Q: How does a small helical binder cover a surface where greasy side chains lie among charged ones and exposed backbone? The target is a DUF177 domain-containing protein from Flavobacteriia, and the design is a 65-residue minibinder.

Target: MKKKDYNIVFSGLKLGSHSFEYEIDDSFLDILFDYHELPGLQAHVDVELTKQNTMLELNFSLKGELPVTCDLSNKPFVQPIENTFTLVVKFGEEYNDDDDVILVLPHGDYEINIAHYIYELIVLSIPLKFIHPDIEEGDLDDETRELLEKYMPRADDDDNEEEDSEEDEEDDEDEDIDPRWSKLKDLLN

Starting binder: PPPDEEAAEFVYRAAASPEYRQYFVRRASVDDLEFAIDVLERDPEDPPVRRFIRLLEFILRFRRQ

Structure prediction before any mutation:
Amino acid sequence: MKKKDYNIVFSGLKLGSHSFEYEIDDSFLDILFDYHELPGLQAHVDVELTKQNTMLELNFSLKGELPVTCDLSNKPFVQPIENTFTLVVKFGEEYNDDDDVILVLPHGDYEINIAHYIYELIVLSIPLKFIHPDIEEGDLDDETRELLEKYMPRADDDDNEEEDSEEDEEDDEDEDIDPRWSKLKDLLN
Amino acid sequence: PPPDEEAAEFVYRAAASPEYRQYFVRRASVDDLEFAIDVLERDPEDPPVRRFIRLLEFILRFRRQ
Repeated sequence: MKKKDYNIVFSGLKLGSHSFEYEIDDSFLDILFDYHELPGLQAHVDVELTKQNTMLELNFSLKGELPVTCDLSNKPFVQPIENTFTLVVKFGEEYNDDDDVILVLPHGDYEINIAHYIYELIVLSIPLKFIHPDIEEGDLDDETRELLEKYMPRADDDDNEEEDSEEDEEDDEDEDIDPRWSKLKDLLN
Repeated sequence: PPPDEEAAEFVYRAAASPEYRQYFVRRASVDDLEFAIDVLERDPEDPPVRRFIRLLEFILRFRRQ
């Protein structure tokens, strides 16, 4: 697969909606960075391009899966991924991509390369925690249950009290994650 | 861009929540993304934190081009 395979020529399209489909695997990232970051990635991306008189609207939809290792049990499993994104393309004097949701193309441009947007769509779809479905379905052994309790913050003994009066940073940073991080790392469901 | 203290709080929430993560990345400036990495690198040992740092670095590669 090459970057040019992700060009959409829009100048010859009629007004209205047009559909484009892309099959993505882990070699997609090699095209951009020469790096395998997501071994075994398989994804399908739908792009609905709506051509209007003065602008384009591109609606991206991703569904896929990624082989991962459970963060709690170390069991391998397949993580489903999904995401959506809408890009508005306007036409102006100069190219401008400062806004991630609005792209300005020079007048006279006839195509757009969408590989960048597919890349971000994939990367943003991946959870930061990988938890095997067996754990989420309530089949917990004692070891797994203890790990879940360790990651859950205690509400009434919250270290927030220590934050407003403490500046002893060694205790918070040496071995364990700051209690605020414990709440942020809360397991899904 | 948010003030330093508010940005730090938002970065921690973004690490924990897919909604806030996407919201943050989509609205953050290059300076905000760089600050987020600096904040997260203070405590980089946890796998979710390391994964978020890597995600931000990937996004920055594109946006600095």

A: It has to bury the nonpolar groups without stranding the polar ones. At the start, binder helices 2 and 4 lie against target V123, L124 and L128, while binder arginines pair with surrounding acids. All structures and binding verdicts here are computed predictions, not measurements.

Q: The first step is Q22→Y, in binder helix 2. What happens?

A: Predicted binding is far weaker. Q22 hydrogen-bonds to target N83 and rests against L124, and the tyrosine variant cannot be placed reliably. A bulky ring may not fit where the slim amide does.

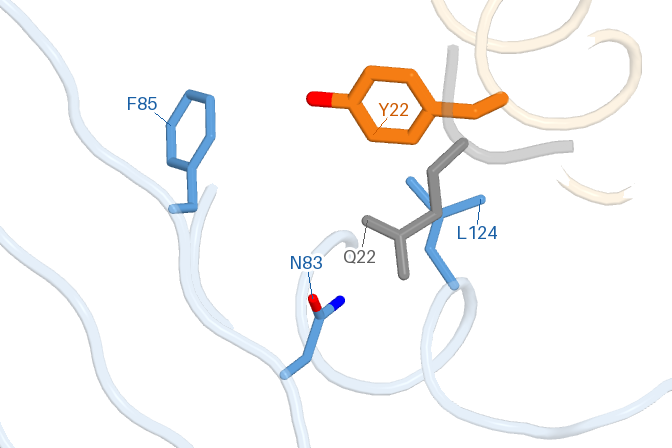
Binder Q22→Y, with the old side chain gray, the new one orange, and target N83, F85 and L124 blue. Each close-up shows one of several predicted models, with close polar atoms joined by dashes; the text counts only contacts that most of the models share.

Q: What about R26→E in helix 2 with F62→I in helix 4?

A: The pair scores below the incumbent, still the starting design, and its pose is uncertain. R26 pairs with target D100, which glutamate would probably repel, while F62 contacts target L32, F33, H116 and Y119. Either change could be responsible.

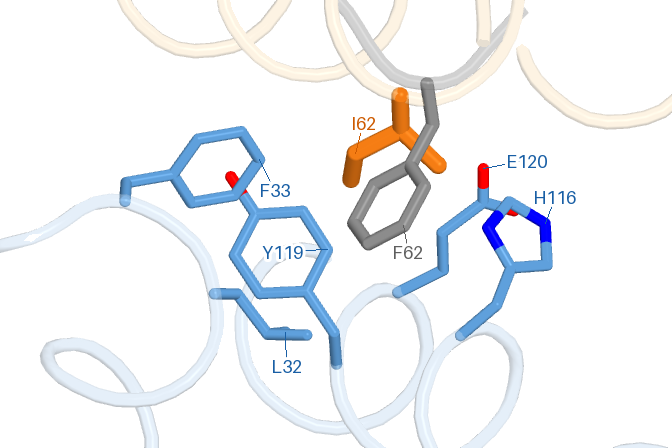
F62→I overlaid on the earlier pose, near target F33, H116 and Y119.

Q: And R51→E alone, in helix 4?

A: It is predicted to diminish binding sharply, leaving no dependable pose. R51 forms a salt bridge with target D71, hydrogen-bonds to the L128 backbone and lies against L128 and F130. Glutamate cannot donate that bond and would likely repel D71.

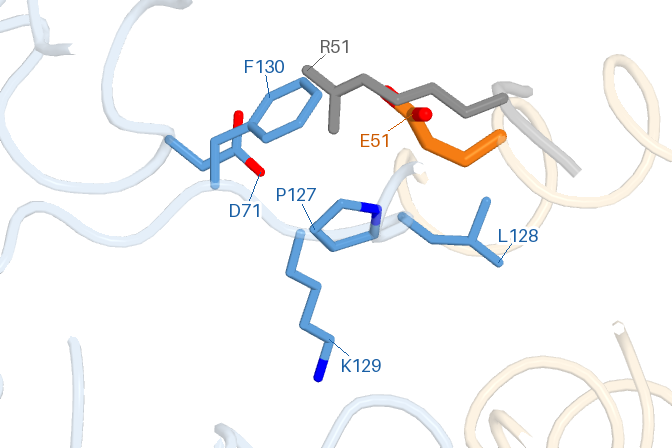
R51→E overlaid on the earlier pose, near target D71, L128 and F130.

Q: How do Q22→G and R61→N fare together?

A: The variant is much less likely to bind, by the model, and its placement is unresolved. Glycine removes the side chain that reaches target N83 and L124 and may loosen helix 2. Asparagine may fall short of target F33, which R61 touches. Their effects cannot be separated.

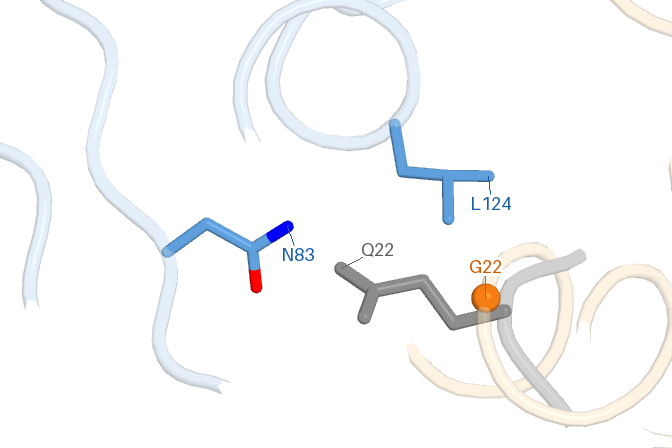
Q22→G overlaid on the earlier pose, beside target N83 and L124.

Q: Suppose helix 4 takes F58→N and R63→N?

A: That is expected to hurt. The binder shifts, position 58 moves from target E37 to F33 and Y35, and position 63 loses its salt bridges to target D100 and E120. Lost charge pairing is a plausible cause, though binder Q22, L55 and I59 also lose contacts.

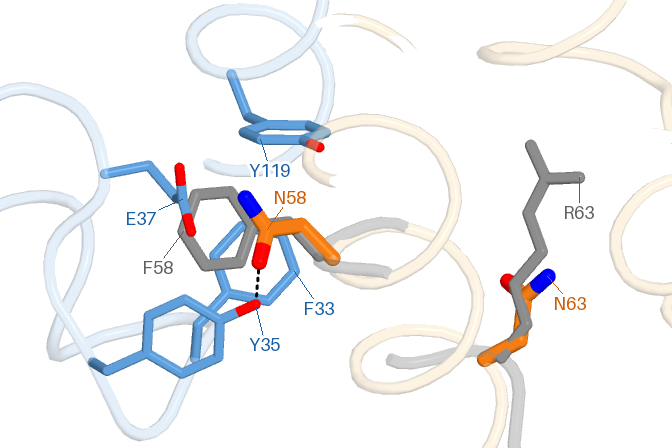
F58→N and R63→N in the new pose, with target F33, Y35, E37 and Y119.

Q: What comes of A15→V in helix 1 with F62→V?

A: Predicted binding is far stronger, and this becomes the incumbent. The contacts do not explain why. Position 15 only grazes target L128 either way, and V62 keeps just target Y119 among the phenylalanine's partners. The binder shifts, perhaps settling better, but neither change can take sole credit.

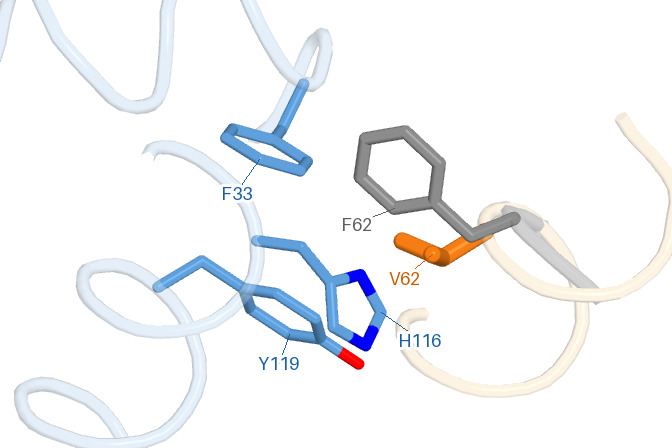
F62→V in the new pose, with target F33, H116 and Y119.

Q: With both valines carried forward, what does A7→V do?

A: It scores about level with the incumbent and is not kept. This helix 1 position goes from having no stable partner to brushing target W181, apparently too little to matter.

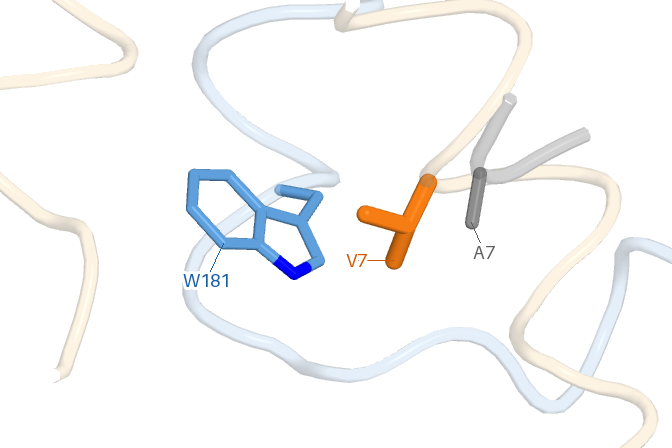
A7→V in the new pose, beside target W181.

Q: And D31→S in helix 3 with D46→Y in a loop?

A: Predicted binding hardly moves, so the incumbent stays. Position 31 has no lasting contact either way, and position 46 trades a hydrogen bond to target Y151 for a faint touch. That bond seems dispensable.

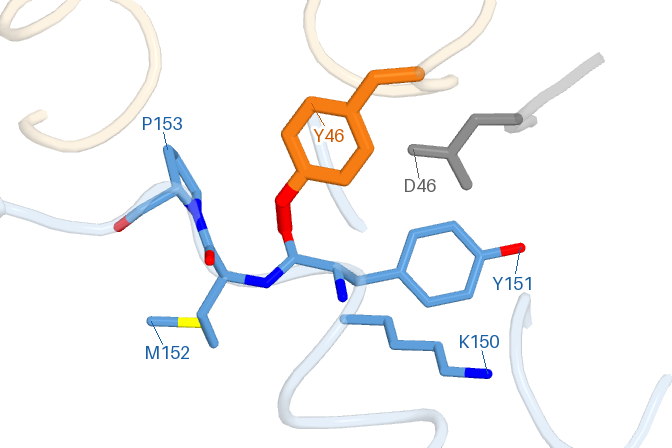
D46→Y near target K150, Y151, M152 and P153.

Q: What if D46→Q comes with R21→E, in helix 2?

A: That scores far below the incumbent, with no trustworthy pose. R21 lies against target L128, and D46 bonds to target Y151. Since position 46 tolerates tyrosine, suspicion falls on the charge reversal at 21, although this step does not isolate it.

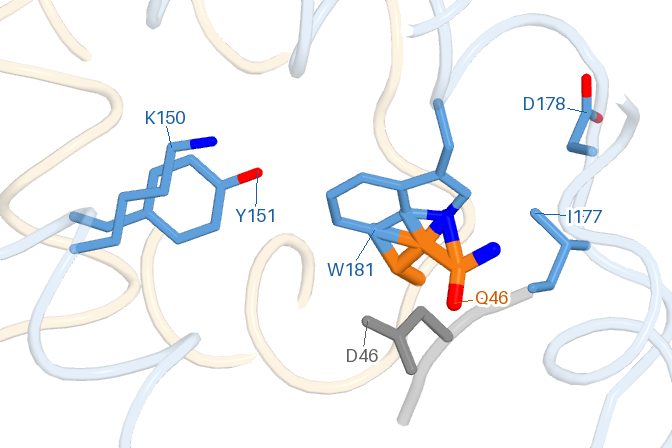
D46→Q near target K150, Y151 and W181.

Q: How about L55→Q, in helix 4?

A: It is predicted to boost binding and joins the incumbent. Leucine simply rests against target V123. Glutamine keeps that contact and hydrogen-bonds to the backbone of target V123 and I126, while binder R21 also reaches the I126 backbone as the pose shifts. The amide probably satisfies polar groups that a hydrocarbon can only cover.

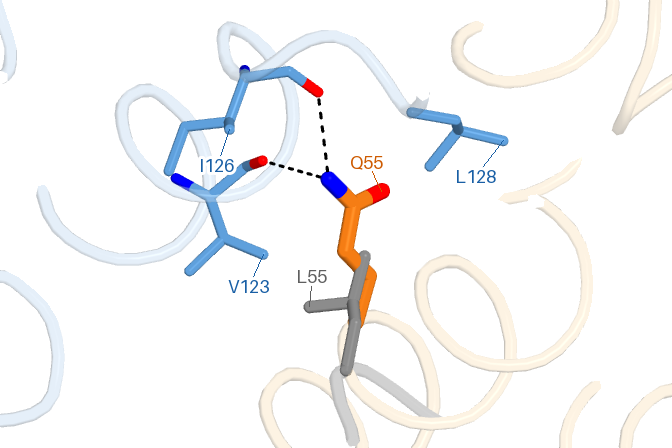
L55→Q with target V123, I126 and L128.

Q: Next, F35→Q in helix 3 with F58→V?

A: The prediction is essentially unchanged, and neither is kept. Position 35 lets go of target W181 and L184. Position 58 retains target Y119 and exchanges E37 for Y35 and V123. Losses and gains may cancel.

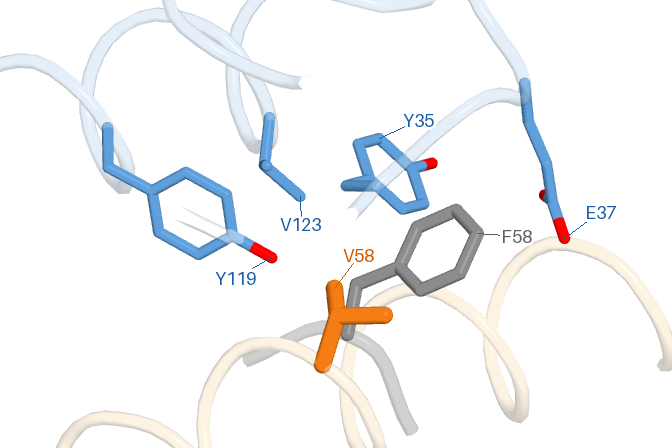
F58→V with target Y35, E37, Y119 and V123.

Q: And F58→Y by itself?

A: It scores about the same, so phenylalanine stays. Tyrosine keeps the contacts with target E37 and Y119, reaches V123, and hydrogen-bonds to Y35 and E37. Those bonds may merely repay the cost of taking the hydroxyl out of water.

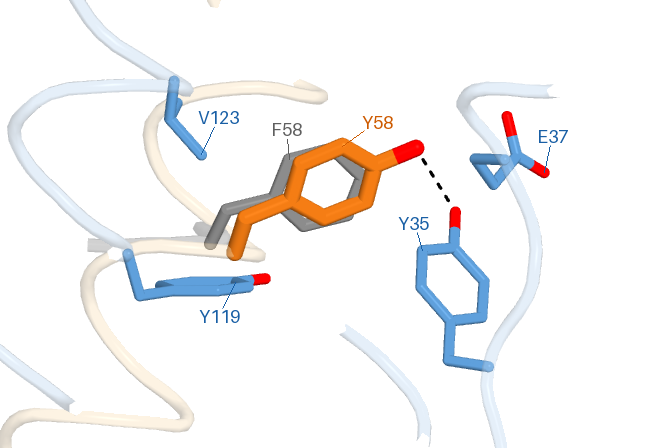
F58→Y with target Y35, E37, Y119 and V123.

Q: What follows from E9→F in helix 1 with R63→Y?

A: Predicted binding is much weaker. Position 9 has no regular partner before or after. R63 forms salt bridges with target D100 and E120, whereas tyrosine offers only a hydrogen bond to E120, and binder P48 and I59 lose contacts too. As with asparagine at 63, the missing positive charge is the likely problem, though neither change there comes alone.

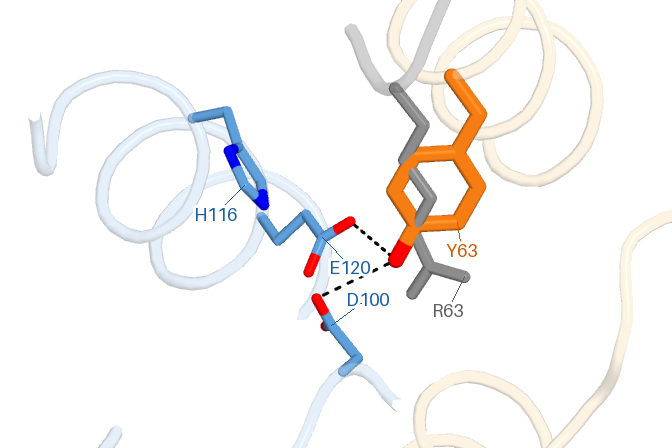
R63→Y with target D100, H116 and E120.

Q: What does F10→V do in helix 1?

A: It is expected neither to help nor to hurt, and is set aside. Phenylalanine contacts target K185 and L188, and valine contacts L184 and L188, so a smaller hydrophobic group appears adequate.

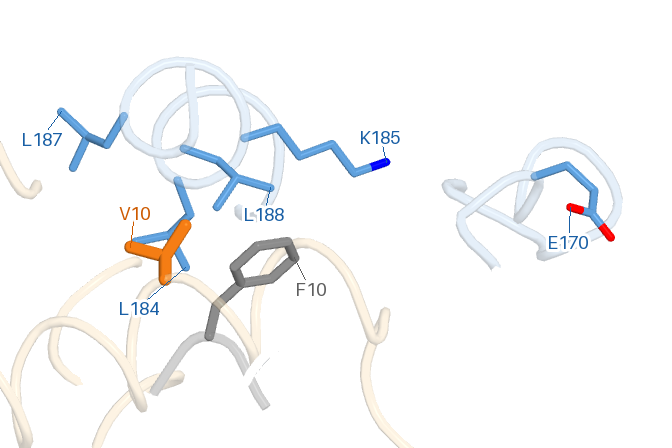
F10→V near target L184, K185 and L188.

Q: And its neighbours, A8→D and E9→R?

A: They score on a par with the incumbent, which stands. Neither position holds on to the target before or after, and the few contacts lost elsewhere seem to cost little.

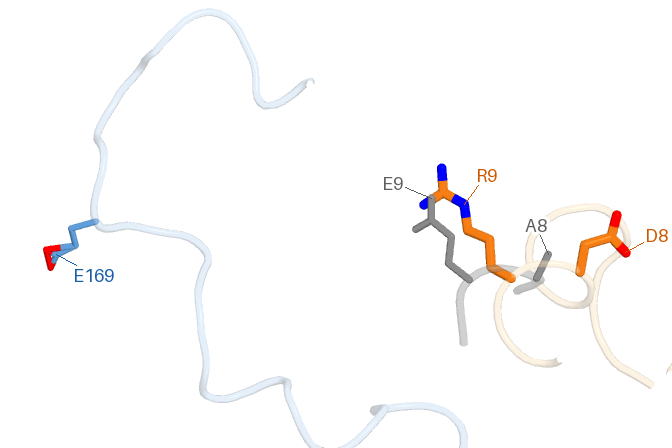
A8→D and E9→R, with target E169.

Q: How do P47→I and F58→M fare in helix 4?

A: The variant is more likely to bind, by the model, and becomes the incumbent. P47 skims target Y151, and I47 skims both Y151 and D71. M58 keeps target E37 and Y119, adds L38 and V123, and bonds to Y119 through its own backbone. In the shifted pose, binder R26 pairs with target D100 and E120. Flexible methionine may fit this patch better, but replacing the proline could also contribute.

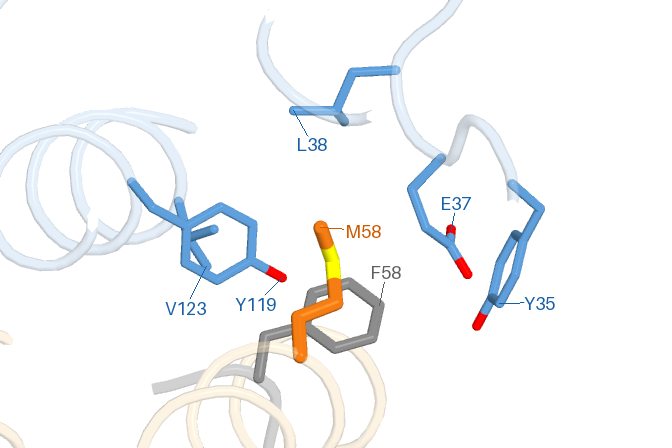
F58→M with target E37, L38, Y119 and V123.

Q: From there, what about R13→Y in helix 1 with R61→A?

A: Predicted binding stays much the same, and neither is adopted. Position 13 has no firm contact in either form. A61 still touches target F33 but gives up the arginine's packing and hydrogen bond with Y35, which may be minor or offset by new contacts elsewhere.

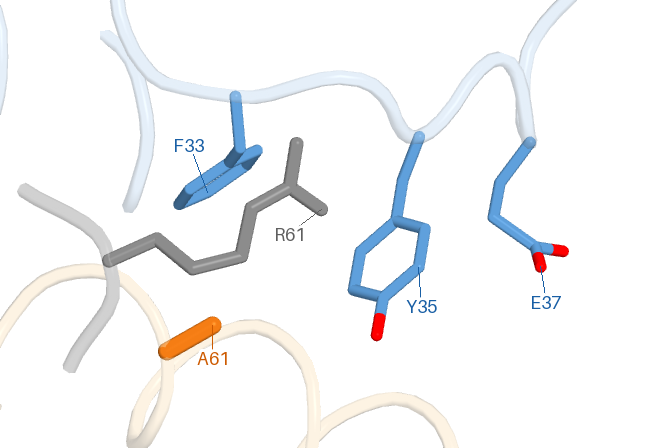
R61→A with target F33, Y35 and E37.

Q: And P1→E at the binder's tip with Y12→H in helix 1?

A: That roughly ties with the incumbent, which remains. Unlike the proline, E1 just reaches target I177, while position 12 stays clear of the interface. Nearby binder residues pick up target W181 with no evident benefit.

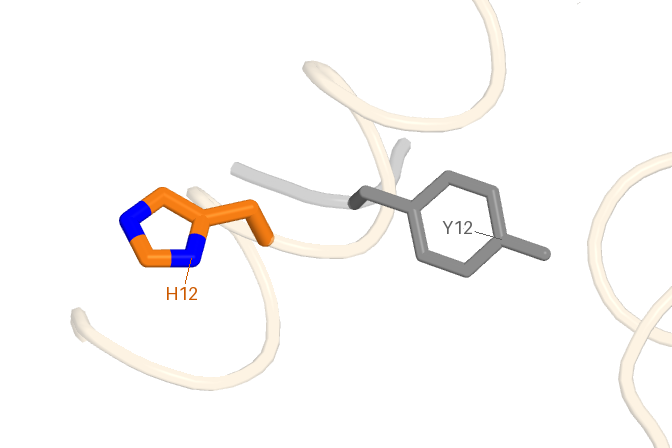
Y12→H in the new pose, with no target residue close enough to draw.

Q: Which design comes out best overall?

A: The one carrying A15→V, P47→I, L55→Q, F58→M and F62→V. It scores far above the start, and its interface is predicted with confidence.

Final binder: PPPDEEAAEFVYRAVASPEYRQYFVRRASVDDLEFAIDVLERDPEDIPVRRFIRQLEMILRVRRQ

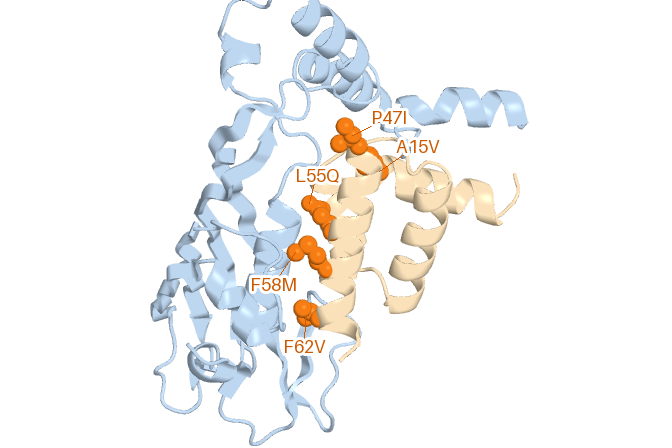
The final complex, with the target pale blue, the binder pale orange and the changed side chains as orange spheres.

Q: So what does this target want from a binder?

A: The predictions favor helices 2 and 4 presenting a nonpolar centre bordered by arginines. Binder R51 meets target D71, binder R54 meets target E37, and binder R26 and R63 meet target D100 and E120. Binder R21, V25 and F52 cover target L124 and L128, and binder I59 lies against target V123. Glutamine suits binder positions 22 and 55, where it can both pack and bond to the target's backbone. Methionine at 58 and valine at 62 are favored beside target Y119, though each arrives with a second change.

The predictions argue against an acid at binder position 51 or a tyrosine at 22. Less directly, since the evidence comes from paired changes, they also discourage acids at 21 and 26, glycine at 22, and removing the positive charge at 63.